# Editing a nanobody against a Cytophagales DUF2158 domain-containing protein

The target is a DUF2158 domain-containing protein from Cytophagales, possibly one domain of it.

Target sequence: MTTETLFREGDEVVVKSARNPIPMIVRQVYLNQPNNSVKYKCSWQLFDGRISNTIYDHADLEFVIPSNQG

Starting nanobody, numbered sequentially like the target: EVQLVESGGGLVQPGGSLRLSCAASGRTSIIRRMGWYRQAPGKGRELVAGIHVYVGYTGYADSVKGRFTISRDNAKNTLYLQMNSLRPEDTAVYYCAFPKSTTGWLGDLDNNYWGQGTLVTVSS

All structures and binding effects here are computed predictions, and none comes from an experiment.

## The CDR loops and the target's strands

The first candidate combines R32H+W105N, and predicted affinity falls. In the starting design, R32 in CDR1 forms a salt bridge with the target's E12, while W105 in CDR3 lies against target strand residues I25, S43, W44, Q45 and I51. The variant has no reliable pose. Histidine is shorter than arginine and usually uncharged, and asparagine offers little nonpolar surface, so either edit could be responsible. The starting design remains the baseline.

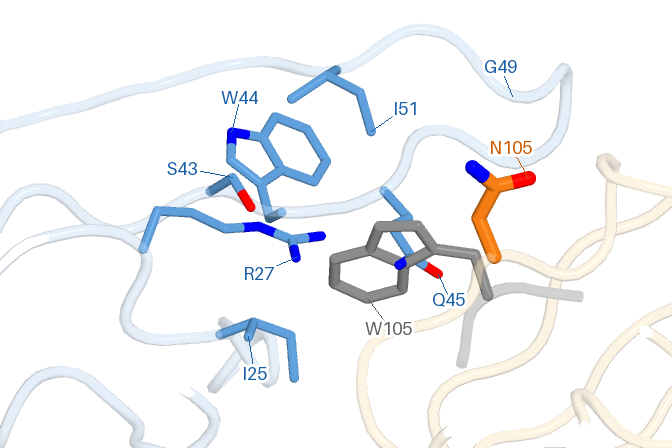
W105N is shown near target I25, S43, W44, Q45 and I51, with the old side chain gray, the new one orange and target residues blue. These views use one predicted model apiece and draw its polar contacts as dashes; the text goes by what most predictions agree on, which may be fewer bonds.

With Y57E+G107S, predicted affinity holds steady. Y57 in CDR2 rests on the target's I22 and P23, whereas glutamate keeps only P23. In CDR3, G107 hydrogen-bonds to target Q45 through its backbone, and serine also bonds to Q45. A loss at one site might offset a gain at the other, or both may matter little. Neither edit is kept.

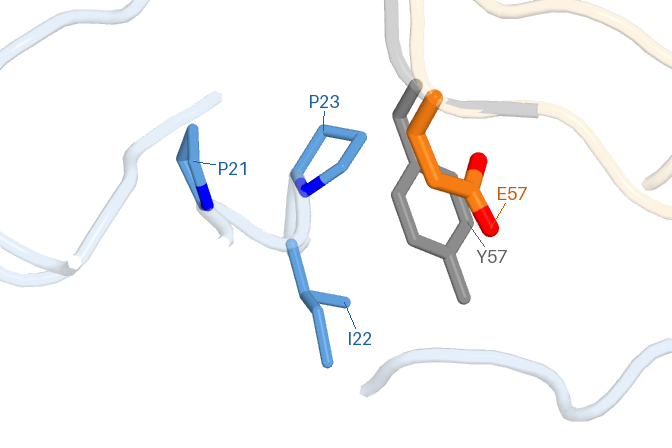
Y57E is shown beside target P21, I22 and P23.

## CDR2 beside the target's loops

T58Y leaves predicted affinity about where it was. The CDR2 threonine has no consistent contact with the target, and the larger tyrosine only grazes target F47. The rings probably share too little surface to matter, and the baseline stays.

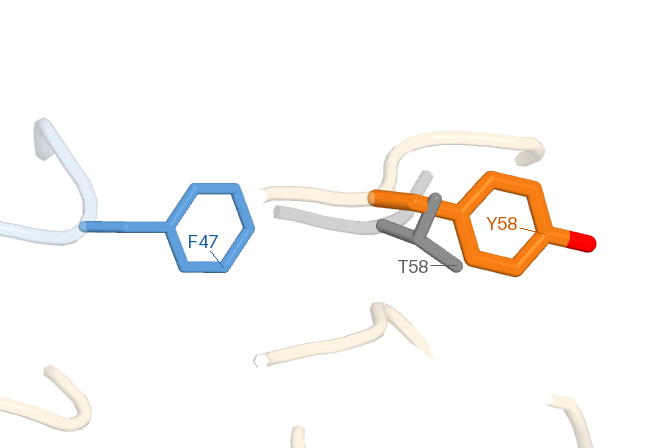
T58Y is shown with target F47.

Next comes G56R, also in CDR2, and predicted affinity rises. Glycine makes no lasting target contact, and arginine just brushes the target's P21, which hardly explains the gain. Replacing glycine might restrict the loop's flexibility, or the positive charge might help at a distance, but both ideas are guesses. G56R joins the baseline.

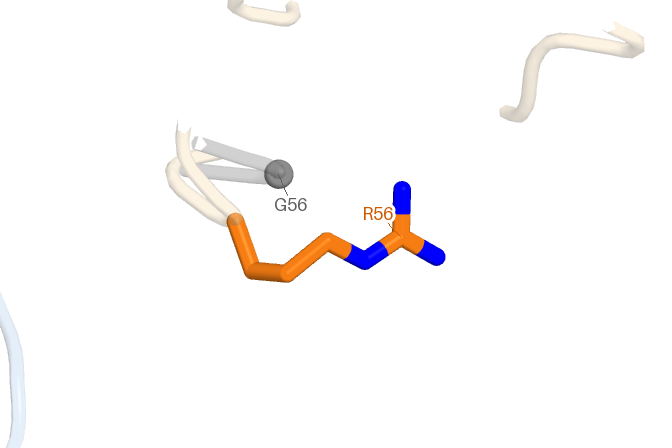
G56R is shown with no target residue close enough to be drawn.

Tried again with R56 in place, T58Y makes no real difference to predicted affinity. As before, a threonine with no stable partner becomes a tyrosine at the very edge of target F47. The edit is not adopted.

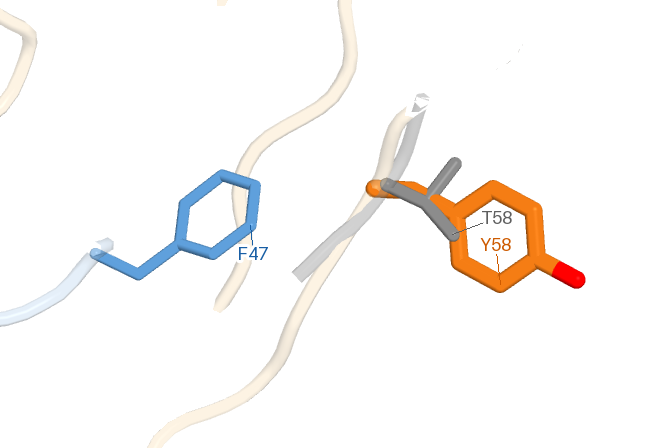
T58Y is shown next to target F47.

## The I25 and P23 surfaces

For W105F, predicted affinity is essentially unchanged. Phenylalanine covers the same target residues as tryptophan: I25, S43, W44, Q45 and I51. Nearby, the nanobody's T103 picks up a backbone hydrogen bond to target R27. This patch seems content with a smaller aromatic ring, with no evident need for tryptophan's indole NH. The baseline keeps W105.

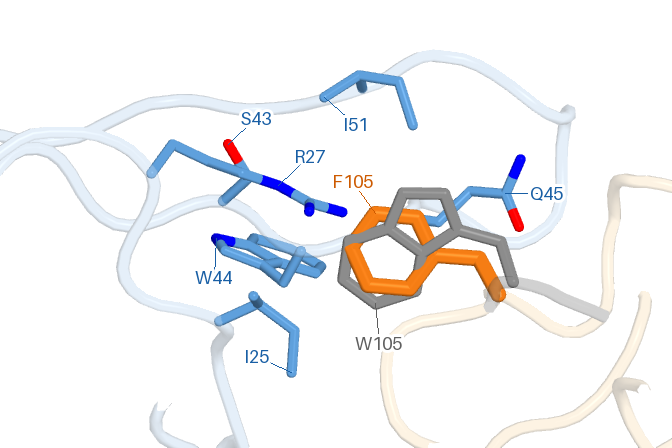
W105F is shown among target I25, R27, S43, W44, Q45 and I51.

Predicted affinity falls with Y57M. The tyrosine sits against the target's I22 and P23, and with methionine the complex cannot be placed reliably. Flat rings often pack well against proline, but glutamate was tolerated here alongside G107S, so a strict need for a ring does not fit. The safer inference is that hydrophobicity alone cannot replace this tyrosine. Y57 stays.

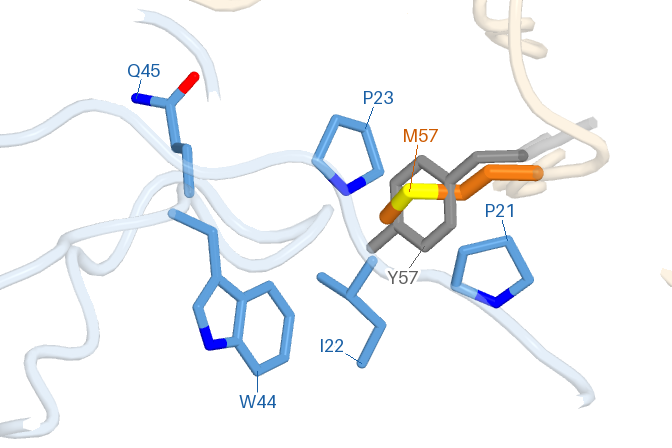
Y57M is shown near target P21, I22, P23, W44 and Q45.

The candidate R32P+Y57W also sees predicted affinity fall. The edits replace the nanobody's R32, which pairs with target E12, and its Y57, which lies on I22 and P23. No dependable pose emerges. Proline removes the charge and constrains the CDR1 backbone, while tryptophan needs more room than tyrosine. Their effects cannot be separated, and both are dropped.

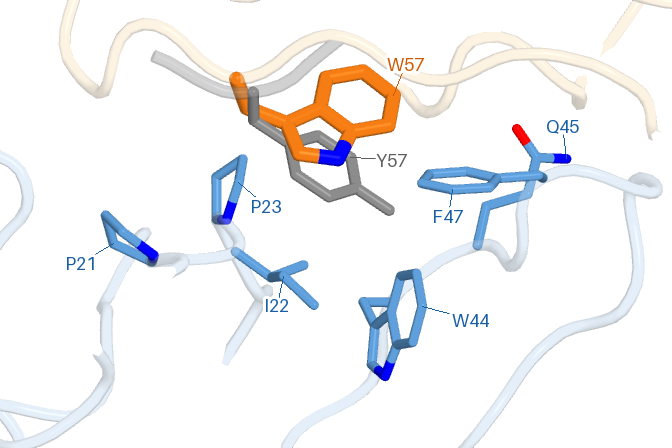
Y57W is shown with target P21, I22, P23, W44, Q45 and F47.

When Y54K+T103S is tried, predicted affinity falls. In the baseline, Y54 in CDR2 leans on the target's V64 and P66, and T103 in CDR3 meets G10 and I25. The variant's pose is too uncertain to read new contacts from. Lysine brings a flexible, charged chain to a nonpolar spot, and serine lacks threonine's methyl group, so either could cost packing. The baseline is unchanged.

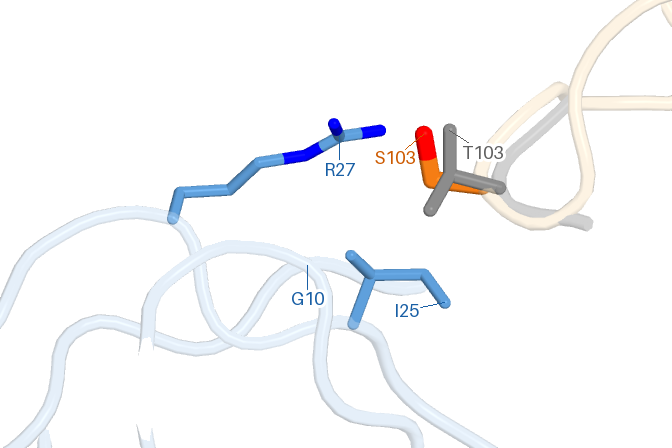
T103S is shown beside target G10, I25 and R27.

## Around E12, Q45 and F47

R33D+L106Y makes predicted affinity fall sharply. R33 in CDR1 forms a salt bridge with the target's E12, whereas L106 in CDR3 only skims Q45. Although the variant gives no trustworthy pose, the charge reversal is the natural suspect, since aspartate would face a glutamate and repel it. The pair alone cannot establish that, and neither edit is retained.

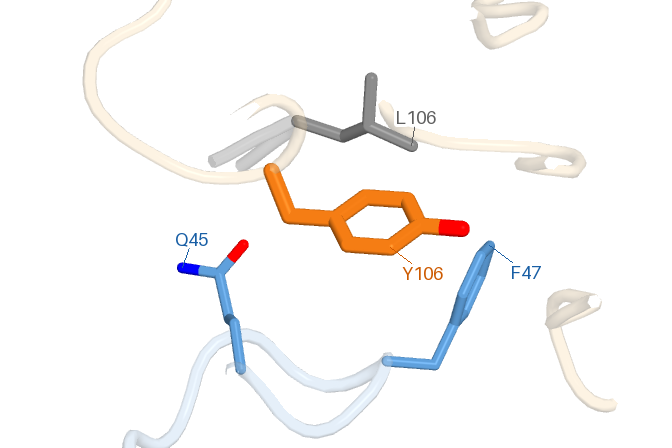
L106Y is shown near target Q45 and F47, with the variant laid onto the earlier design's pose.

With L106Y+G107T, predicted affinity rises. Where leucine hardly reached target Q45, Y106 makes a backbone hydrogen bond to it and lays its ring against target F47. T107 preserves glycine's backbone bond to Q45 and adds both another hydrogen bond and packing against that residue. The nanobody's Y57 also gains a hydrogen bond to the Q45 backbone and contact with F47.

The chemistry is a plausible match, because glutamine offers a hydrogen-bond donor and acceptor, and phenylalanine offers a surface for other rings. Since tyrosine is accommodated at 106 here, R33D looks the likelier cause of the previous loss. Both edits enter the baseline alongside G56R.

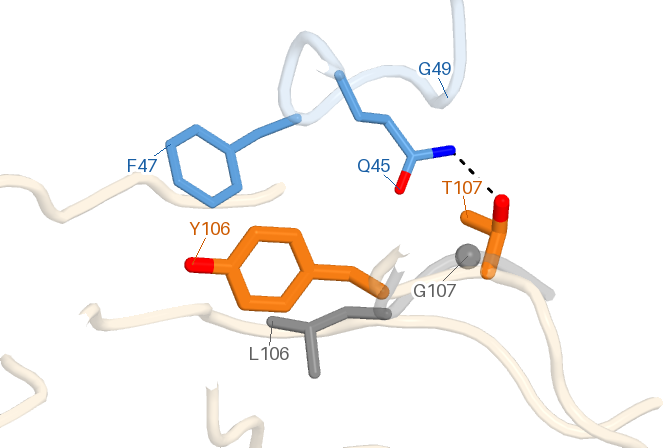
L106Y+G107T is shown with target Q45, F47 and G49.

On this baseline, T58Y+W105F makes predicted affinity rise, although each edit was neutral alone on earlier designs. Position 58 has only marginal contact with target F47 before and after, and F105 covers the same I25, S43, W44, Q45 and I51 patch as tryptophan. What is new is a hydrogen bond from the nanobody's R33 to the backbone of target P23. The binder may settle a little differently, but the local contacts do not explain the gain or assign it to either edit. Both are carried forward.

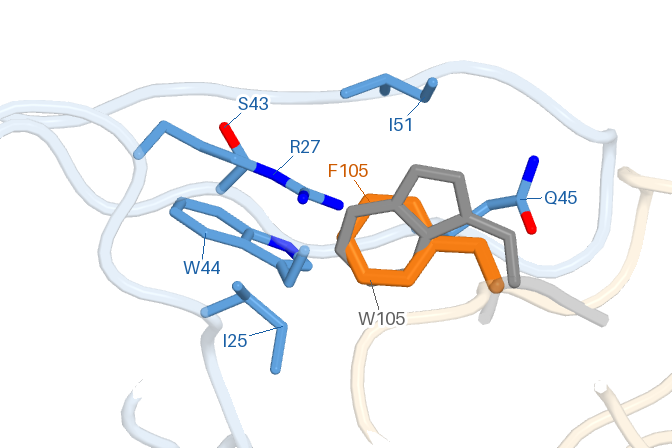
W105F is shown against target I25, R27, S43, W44, Q45 and I51.

The reversion Y106L comes next, and predicted affinity falls steeply. Tyrosine packs against the target's Q45 and F47 and holds a backbone hydrogen bond to Q45. Leucine loses that bond and only grazes both residues, and the bond from the nanobody's R33 to target P23 disappears too. This single edit shows that Y106 matters in the current design. Leucine has the same backbone atoms, so the ring probably helps hold the loop where the bond can form. The baseline keeps Y106.

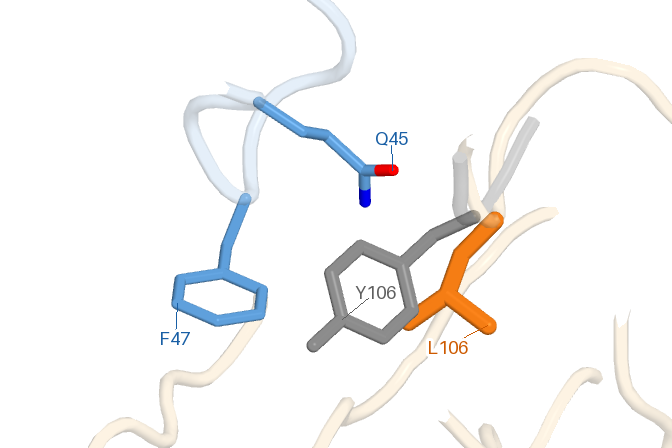
Y106L is shown beside target Q45 and F47.

For R33S, predicted affinity falls by a wide margin. Arginine reaches both the carboxylate of target E12 and the backbone of P23, while the short, neutral serine holds on to nothing. The damage extends to CDR3, where T103 loses target G10 and F105 loses I25 and W44. R33 therefore appears to anchor the whole pose through its length and charge, which also fits the loss seen with aspartate. It stays in the baseline.

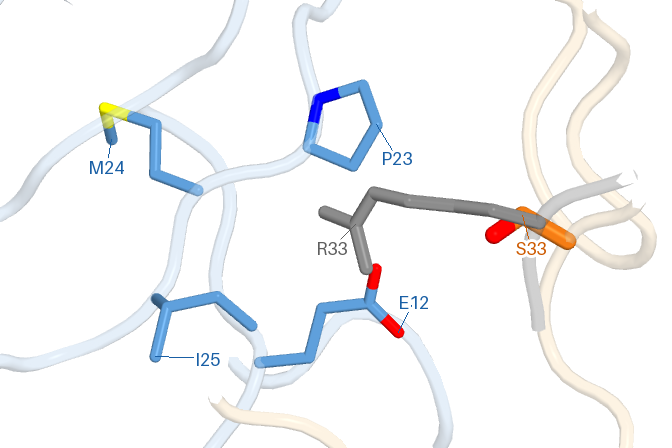
R33S is shown near target E12, P23, M24 and I25.

Predicted affinity again falls sharply with R33F+H52Y, and no convincing pose is found. Besides R33's links to target E12 and P23, this candidate replaces H52 in CDR2, which hydrogen-bonds to E12 and nestles against E12 and P23. Phenylalanine supplies bulk but no charge or side-chain hydrogen bond, and tyrosine may crowd the histidine's space. Losing R33 could be enough by itself, so this says little about H52Y. Both edits are discarded.

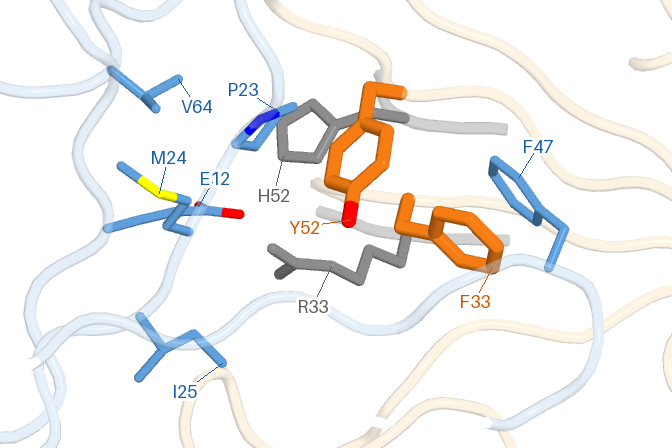
R33F+H52Y is shown with target E12, P23, M24, I25, F47 and V64.

## The rim of the interface

S29G+T103S leaves predicted affinity about level. Position 29 in CDR1 has no persistent target contact as serine or glycine. S103 keeps threonine's packing on target G10 and I25 and its backbone hydrogen bond to R27, and the nanobody's F105 now meets R27 as well. The methyl group at 103 seems dispensable, which points toward Y54K in the earlier pair, although the baseline then was different. Neither edit is taken up.

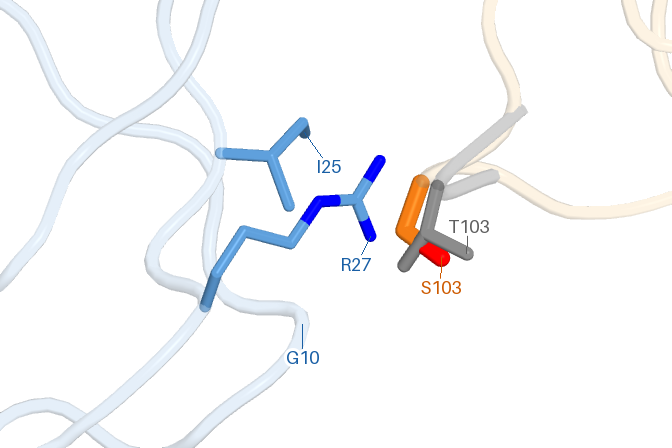
T103S is shown next to target G10, I25 and R27.

With Y54S+T107S, predicted affinity falls. S54 trades tyrosine's packing on target P66 for a hydrogen bond to the backbone of S67. S107 retains the hydrogen bonds to target Q45 but no longer packs against it. Both edits give up nonpolar contact, and an exposed hydrogen bond, competing with water, may be poor compensation. How the loss divides between them is unknown, and the baseline stands.

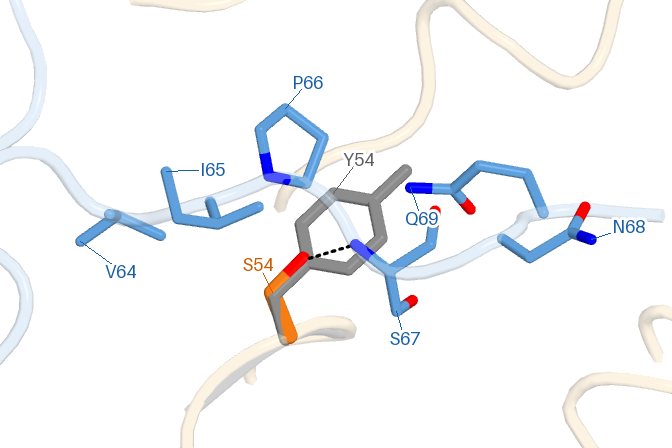
Y54S is shown along target V64, I65, P66, S67, N68 and Q69.

## The whole interface

The best design carries G56R+T58Y+W105F+L106Y+G107T. Its predicted affinity is far higher than the starting nanobody's, and its modelled interface is moderately confident.

Final sequence: EVQLVESGGGLVQPGGSLRLSCAASGRTSIIRRMGWYRQAPGKGRELVAGIHVYVRYYGYADSVKGRFTISRDNAKNTLYLQMNSLRPEDTAVYYCAFPKSTTGFYTDLDNNYWGQGTLVTVSS

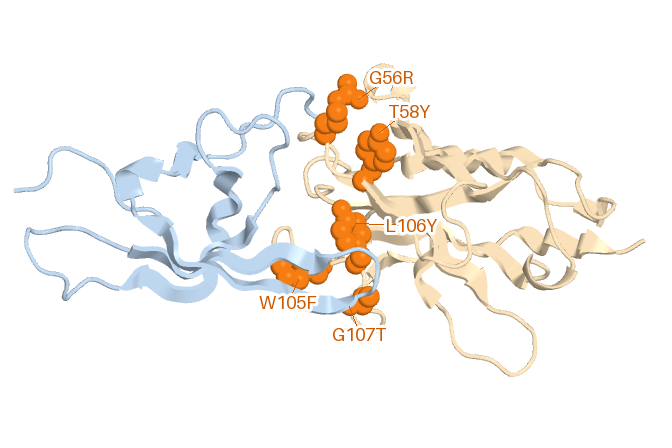
The final complex is shown with the target pale blue, the nanobody pale orange and the side chains that differ from the start as orange spheres.

The predictions favor a long, positively charged side chain at nanobody position 33, where arginine engages the target's E12 and the P23 backbone. R32 and H52 also bind E12 in the model and are sensible to keep, though neither was changed alone. Around target Q45 and F47, the preferred arrangement is tyrosine at 106 with threonine at 107, combining ring packing with hydrogen bonds. R33 and Y106 have the clearest individual support.

On the target's I25 and W44 patch, an aromatic residue at nanobody position 105 works, whether phenylalanine or tryptophan, and the best design pairs F105 with Y58. Position 103 appears to accept threonine or serine. In CDR2, the predictions favor keeping Y57 across target I22, P23 and F47 and, less certainly, Y54 on P66. They also favor arginine over glycine at 56, for reasons the contacts leave open.

The clearest things to avoid, by these predictions, are losing the arginine at 33, returning to leucine at 106 and putting methionine at 57. Exchanging packed side chains for small polar ones at 54 and 107 together is also disfavored, even when it adds a hydrogen bond.